Biochemist: The target is a cupin type-2 domain-containing protein from Actinomycetes: MTESVVRVTLLEQSLPDTAVGTVQVRRITLQPDVAGGPHHHNGPVFGSIESGSVFFQVDGGSPTILRAGDVFYEPADTLIDRFDATSEGVTFLGYFLVGPDQAPELTPGPPVVELLPHTEGP

The starting antibody Fv, with heavy (HC) and light (LC) chains each numbered sequentially, is: VH: QVQLVQSGAEVKKPGASVKVSCKASGYTFTKFFMHWVRQAPGQGLEWMGRINPKNGATKYAPRLQDRVTMTRDTSTSTVYMELSSLRSEDTAVYYCARFHHGRPNDYWGQGTTVTVSS VL: DVVMTQSPLSLPVTLGQPASISCKSSQSLENRFGFSSLHWFQQRPGQSPRRLIYKVSKRDSGVPDRFSGSGSGTDFTLKISRVEAEDVGVYYCMQANHDLYTFGQGTRLEIK

Structure prediction before any mutation:
């Protein structure tokens, strides 16, 4: 194959019907062994690993290690069990998609639905 | 109304184990992590660990990791904390707690006093 | 481990006067989104702890507006604008930015 342009699809992800008003892009470095633990986001997150490696696990699924050149997706309002730097640390680009009136957020622990007009009694 | 009701006080000898229960009611048990926090007499609060009741996954404080086990029973909405190889330093009030880092209000059990004496 | 250091450890205050409690972390509590999961708890004498403030500055329901939290990075503060008799107790900060949660050593607030 002698093409001057080579294209490889690394990820194609359908999103729920969601209005996106802002895409924020950050380069983020986690020092070796930095572990934030389980968390969730208020919008979808896409990313690309530039260097190092990270433990990655979504909503009780198969755990994996992402390394330089890997891409990843974190669904909105879904428990991300792990996104924790290995002993190598990790540097990645994060792409945070949120609605017109939202800023990207990270909240420890699982997402929850609150039923405000209903008491949580028996 | 959210309630966390813990098992009663325990007196143990060094080297024994203790298992404290925490029965939850008034909310969907599997949607919140459950935390355990202890407090020795006259001392501050010490986070011991947490459990995800949905799947049983745990994380423990490193100082206790070799001696603590947390489990749950979804059919009874109950979390258990077991501490083995007890020492006098383990004498404390043990609390279960439910809270969420992004939403209002926490709930704590009434506390369970564990006394370790020879 | 992230060490949380509170000062002062003992805080005698005259009724109606302001109080301020400092909490410092050994590592930045800024997550990769720029937010800190830093919480404040109150333990009244003989009671279980209760949370007052979550995510640095947000009050839990039923917490009086005389309580406020602020800070970023490694430095955080709980303020009580006018201390009342019911505020007697021990105050703890706790970080949940890292997978291993840690409390400060506590600040005992007393009316003098």
């Amino acid at each position: 194959m002698t093409e001057s342009v080579v294209r490889v699809t690394l990820l194609e992800q359908s999103l729920p019907d969601t209005a996106v008003g802002t895409v924020q892009v950050r380069r983020i470095t986690l020092q070796p062994d930095v572990a934030g633990g389980p968390h969730h986001h208020n919008g979808p997150v896409f990313g690309s690993i530039e260097s190092g490696s990270v433990f990655f696990q979504v909503d009780g699924g198969s755990p994996t290690i992402l390394r330089a050149g890997d891409v990843f997706y974190e669904p909105a309002d879904t428990l991300i069990d792990r996104f924790d730097a290995t002993s190598e640390g990790v540097t990645f680009l994060g792409y945070f998609l949120v609605g017109p009136d939202q800023a990207p957020e990270l909240t420890p622990g699982p997402p929850v639905v609150e039923l405000l007009p209903h008491t949580e009694g028996p | 109304q959210v309630q966390l009701v813990q098992s009663g006080a325990e007196v143990k000898k060094p080297g024994a184990s203790v298992k404290v229960s925490c029965k939850a009611s008034g909310y969907t048990f599997t949607k919140f992590f459950m935390h355990w926090v202890r407090q020795a007499p006259g001392q501050g609060l010490e986070w011991m660990g947490r459990i995800n009741p949905k799947n049983g996954a745990t994380k423990y404080a490193p100082r206790l990791q070799d001696r603590v086990t947390m489990t749950r029973d979804t059919s009874t909405s109950t979390v258990y904390m077991e501490l083995s190889s007890l020492r006098s330093e383990d004498t404390a009030v043990y609390y279960c707690a439910r809270f969420h880092h992004g939403r209002p209000n926490d709930y704590w059990g009434q506390g369970t006093t564990v006394t370790v004496s020879s | 481990d992230v060490v949380m250091t509170q000062s002062p450890l003992s805080l005698p205050v005259t009724l109606g006067q302001p109080a301020s409690i400092s909490c410092k972390s050994s590592q930045s509590l800024e997550n990769r989104f720029g937010f800190s999961s830093l919480h404040w708890f109150q333990q009244r004498p003989g009671q279980s702890p209760r949370r007052l403030i979550y995510k640095v500055s947000k009050r839990d329901s039923g917490v009086p507006d005389r309580f406020s939290g602020s800070g970023s990075g490694t430095d955080f503060t709980l303020k009580i604008s006018r201390v009342e008799a019911e505020d007697v107790g021990v105050y703890y900060c706790m970080q949940a930015n890292h997978d291993l949660y840690t409390f400060g050593q506590g600040t005992r607030l007393e009316i003098k």

Structural biologist: All structures and binding effects here are computed predictions rather than measurements.

Biochemist: Is the LC F33L mutant a weaker or stronger partner for the target?

Structural biologist: Stronger, the predictions suggest, so it becomes the template. Leucine retains the backbone hydrogen bond to target R26 and the packing against F96, P104, E105 and L106, while exchanging contact with H41 for packing against R26. A smaller hydrophobic side chain may fit this patch better.

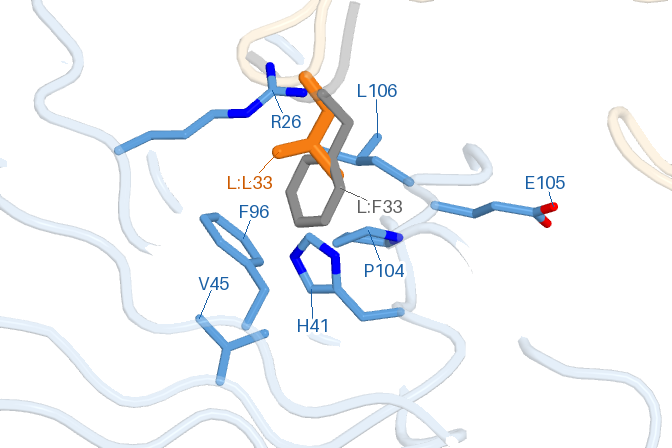
LC F33L, with the old side chain gray, the new one orange, and target residues including R26, H41 and F96 blue. In every panel, a dashed line is a polar contact in that particular model; a bond that most other predictions lack is treated as absent in the text.

Biochemist: Relative to the template, does HC F32I with LC D99N bind more tightly or loosely?

Structural biologist: More loosely, as modelled. Isoleucine contacts target V113 instead of V112, while asparagine loses aspartate's backbone hydrogen bond to target A35 and only grazes G37. Either substitution could be responsible.

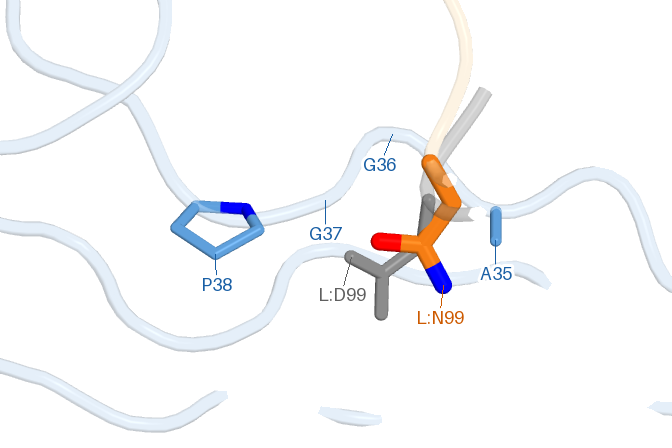
LC D99N beside target A35, G36, G37 and P38.

Biochemist: Would LC R32L hurt the binder's grip?

Structural biologist: Yes, predicted binding weakens. Arginine lies against target I28, F83, F92 and L106, hydrogen-bonds to H39 and forms a salt bridge with E74. Leucine reaches I28, L30 and L106 but cannot make those polar interactions, which probably explains the loss.

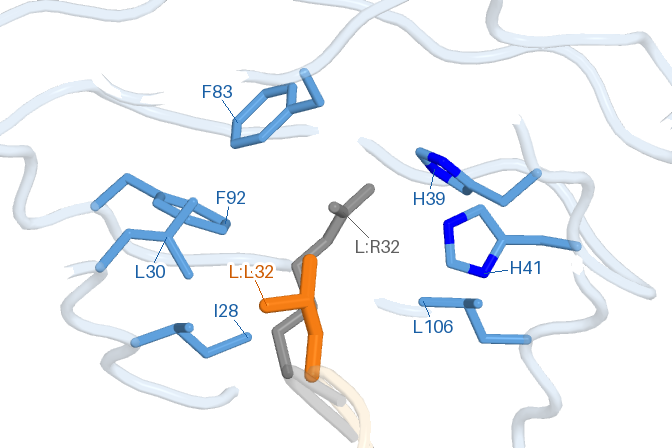
LC R32L among target I28, L30, H39 and L106.

Biochemist: Does LC R32Y make a weaker or stronger partner?

Structural biologist: Weaker, by prediction. Tyrosine meets target I28, L30, F92 and L106, but that packing apparently fails to compensate for arginine's bonds to H39 and E74.

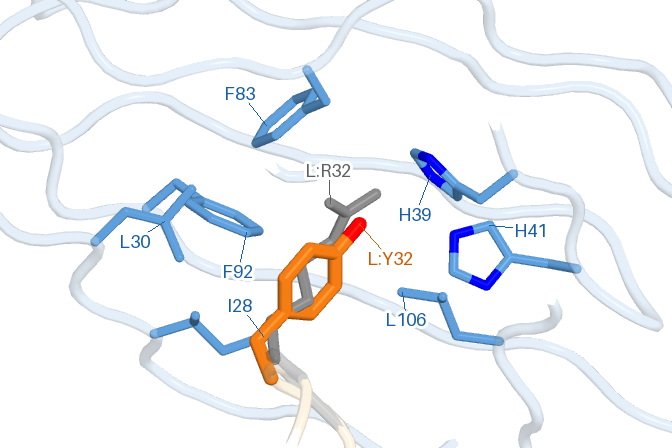
LC R32Y among target I28, L30, F92 and L106.

Biochemist: Is HC R50G with LC R32D tighter or looser than the template?

Structural biologist: Far looser in the prediction, with no reliable bound arrangement. The substitutions remove both the HC arginine resting on target P38 and the LC arginine paired with target E74. Aspartate might repel E74, but the two effects cannot be separated.

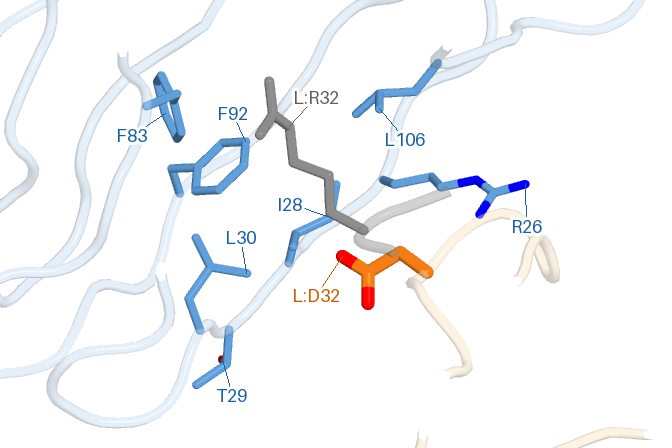
LC R32D laid onto the template's pose, near target I28, F83 and F92.

Biochemist: Would HC R103L hurt the grip?

Structural biologist: No, binding is expected to hold steady, and the template stays. Both side chains lean on target V112, suggesting that this contact needs no positive charge.

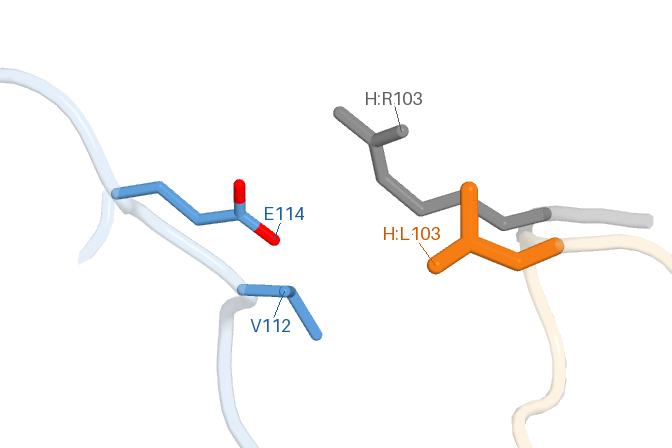
HC R103L beside target V112 and E114.

Biochemist: Is the mutant combining HC N52D and HC H100D weaker or stronger?

Structural biologist: Apparently neither, as computed, so it is set aside. HC position 52 only brushes target L79 either way. HC D100 gives up histidine's hydrogen bond to the target P110 backbone and its V112 contact. Meanwhile, LC R32 switches its hydrogen bond from target H39 to the F83 backbone.

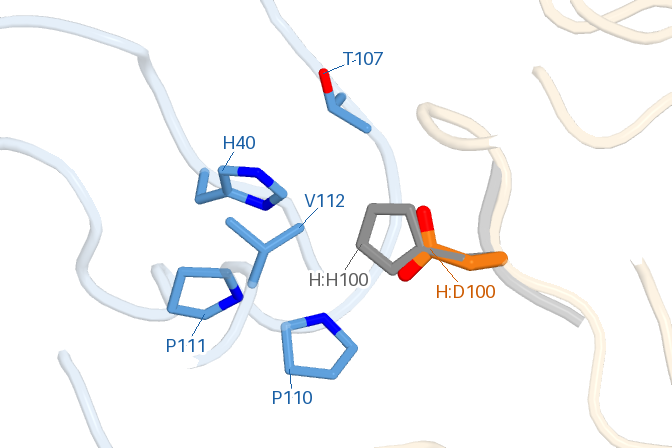
HC H100D near target P110, P111 and V112.

Biochemist: Compared with the template, is LC R32S tighter or looser?

Structural biologist: Predicted to be far looser, with no dependable placement on the target. Serine is probably too short to reach either the hydrophobic pocket around target I28 and F92 or arginine's polar partners.

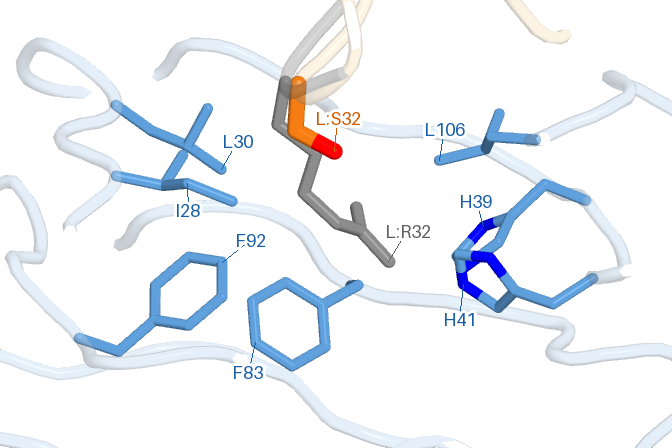
LC R32S with target I28, H39, F83 and F92.

Biochemist: Would HC H100Y hurt binding?

Structural biologist: Yes, modelled binding weakens. Tyrosine hydrogen-bonds to target H40 and touches T107 and V112, but loses the P110 backbone bond. LC K55 gains a hydrogen bond to target T107, while LC N31 loses one to target L106 and HC R103 leaves target V112. The larger ring may shift the interface unfavorably.

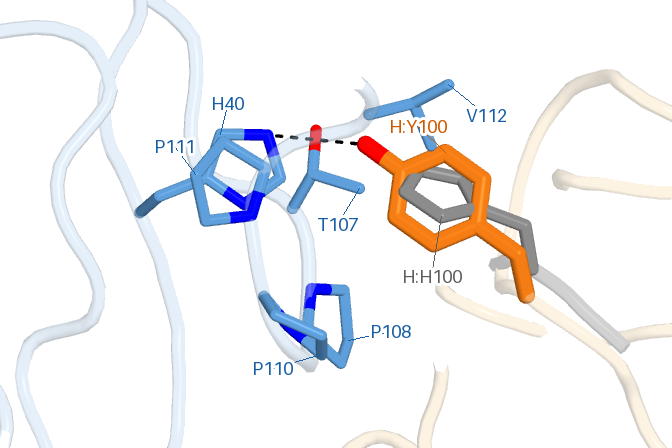
HC H100Y among target H40, T107, P110 and V112.

Biochemist: Is LC N97Y a weaker or stronger partner?

Structural biologist: Far weaker, the predictions indicate. Asparagine skims target A35 and G36, whereas tyrosine finds no stable contact. New contacts appear elsewhere, including a salt bridge from LC K55 to target E105, so the contacts do not explain the drop. Perhaps the bulk distorts CDR-L3.

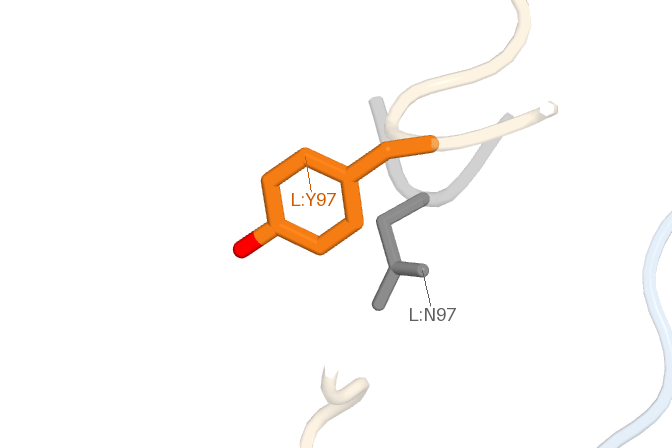
LC N97Y, with no target residue close enough to draw.

Biochemist: Is HC H100D alone tighter or looser than the template?

Structural biologist: Tighter, as predicted, and it joins LC F33L in the template. The contacts do not show why: histidine's interactions with target P110 and V112 vanish, and HC F32 also loses target V112. The earlier neutral pairing suggests that HC N52D offsets the benefit.

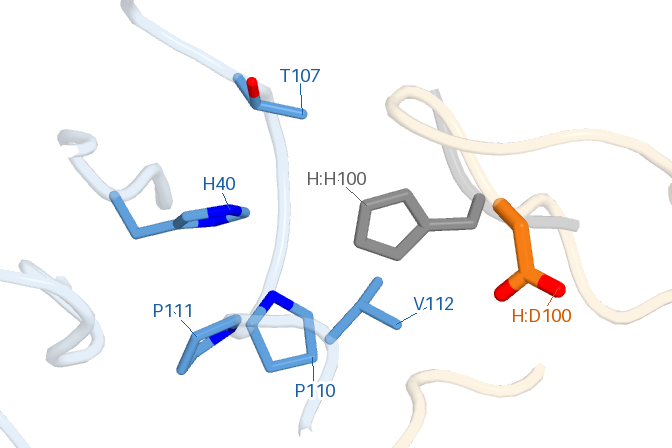
HC H100D with target H40, P110 and V112.

Biochemist: Would LC N97T hurt the grip?

Structural biologist: No, it is predicted to improve it, and the template takes it on. Both residues merely graze target G36, leaving the gain unexplained by contacts. Compact threonine might support the loop's shape where tyrosine cannot.

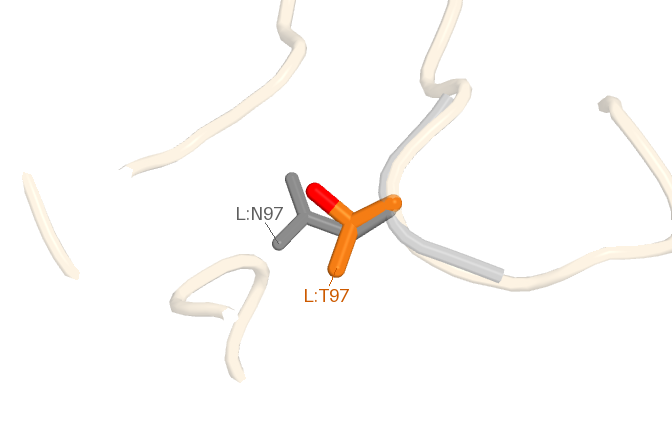
LC N97T, with no target residue within drawing distance.

Biochemist: Does LC Y101L make a weaker or stronger partner?

Structural biologist: Neither, by prediction, so the template keeps tyrosine. Leucine loses a glancing contact with target P108, which seems to contribute little.

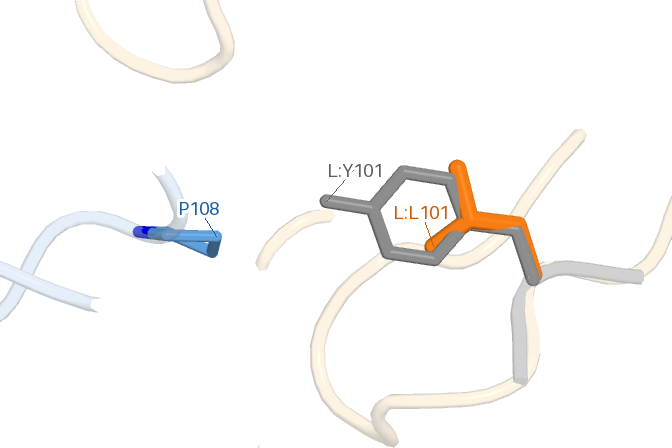
LC Y101L near target P108.

Biochemist: Is HC G26N with LC N31Y tighter or looser than the template?

Structural biologist: Far looser, as computed, and its bound position is uncertain. HC G26 has no lasting target contact, while LC N31 sits against target L106. Tyrosine could crowd that spot, or replacing glycine could strain CDR-H1, but neither substitution is isolated.

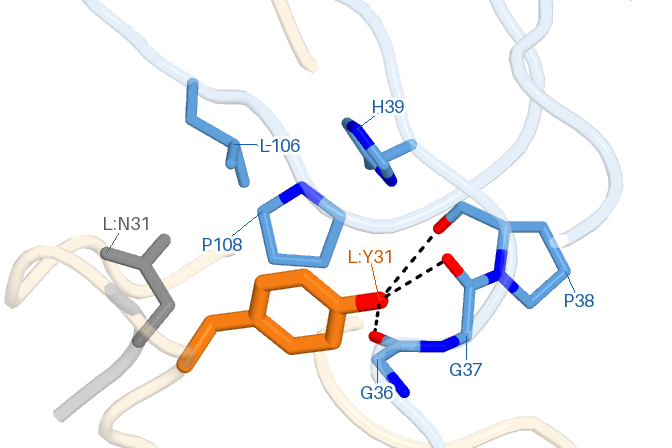
LC N31Y near target P38, H39 and L106.

Biochemist: Would LC Y101P hurt binding?

Structural biologist: Yes, it is expected to weaken it. The faint contact with target P108 disappears, but leucine loses that without penalty. Proline's constrained backbone is the likelier cause.

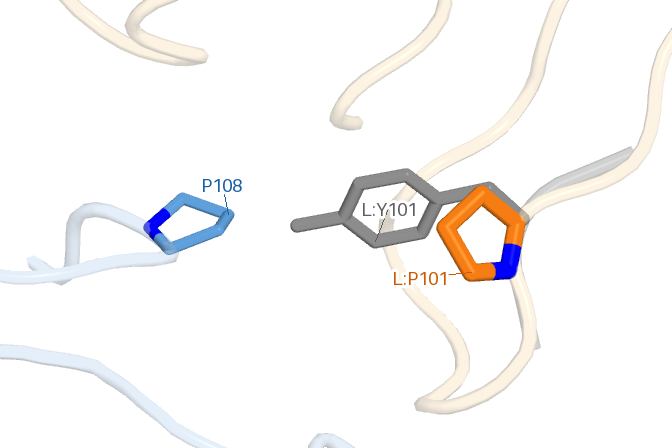
LC Y101P near target P108.

Biochemist: Is LC R32Y with LC S37F a weaker or stronger partner?

Structural biologist: Stronger in the predictions, and both enter the template. Tyrosine gives up arginine's bonds to target H39 and F83, keeps I28 and L106, and adds L30, H41, F92 and F96. Phenylalanine extends serine's contact with target P108 along the strand to L106 and T107, and LC F35 picks up target E105.

Broader hydrophobic packing plausibly explains the gain. Tyrosine alone fares worse on an earlier template, so context seems to matter, but no mutant isolates LC S37F.

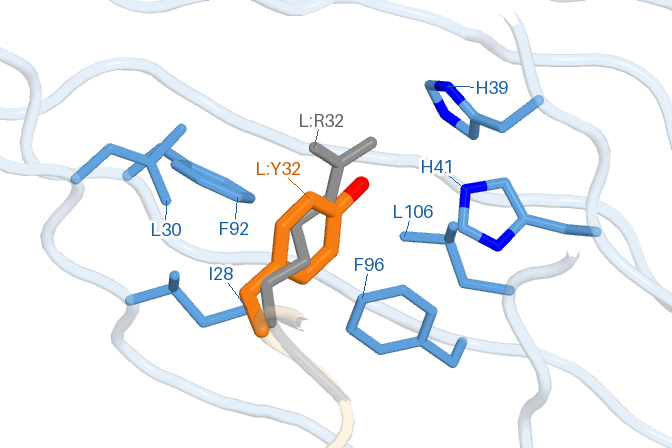
LC R32Y among target I28, L30, H41, F92, F96 and L106.

Biochemist: Which design is best overall?

Structural biologist: The one carrying HC H100D with LC R32Y, F33L, S37F and N97T. It has a confidently modelled interface and is predicted to bind far better than the start: VH: QVQLVQSGAEVKKPGASVKVSCKASGYTFTKFFMHWVRQAPGQGLEWMGRINPKNGATKYAPRLQDRVTMTRDTSTSTVYMELSSLRSEDTAVYYCARFDHGRPNDYWGQGTTVTVSS VL: DVVMTQSPLSLPVTLGQPASISCKSSQSLENYLGFSFLHWFQQRPGQSPRRLIYKVSKRDSGVPDRFSGSGSGTDFTLKISRVEAEDVGVYYCMQATHDLYTFGQGTRLEIK

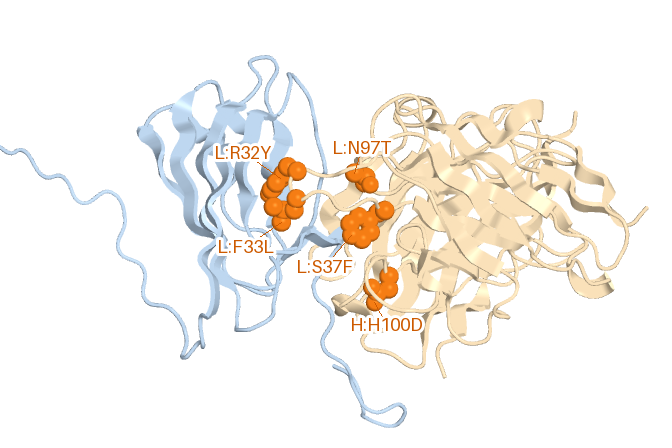
The final complex, with the target pale blue, the binder pale orange and the substituted side chains as orange spheres.

Biochemist: What does this target want from a binder?

Structural biologist: The predictions favor CDR-L1 covering the target's hydrophobic strands around I28, F96 and L106, with leucine at LC 33 and aromatics together at LC 32 and 37. With serine at LC 37, arginine leads the residues tried at LC 32. They also favor threonine at LC 97 and aspartate at HC 100, though neither makes substantial target contact.

Around these, HC F33 and HC R50 rest on target P38, HC H101 meets target P108, HC K54 pairs with target D59, and LC D99 bonds backbone to backbone with target A35. HC 103 and LC 101 tolerate leucine.

The predictions argue against short polar residues at LC 32, tyrosine at LC 97 or HC 100, and proline at LC 101.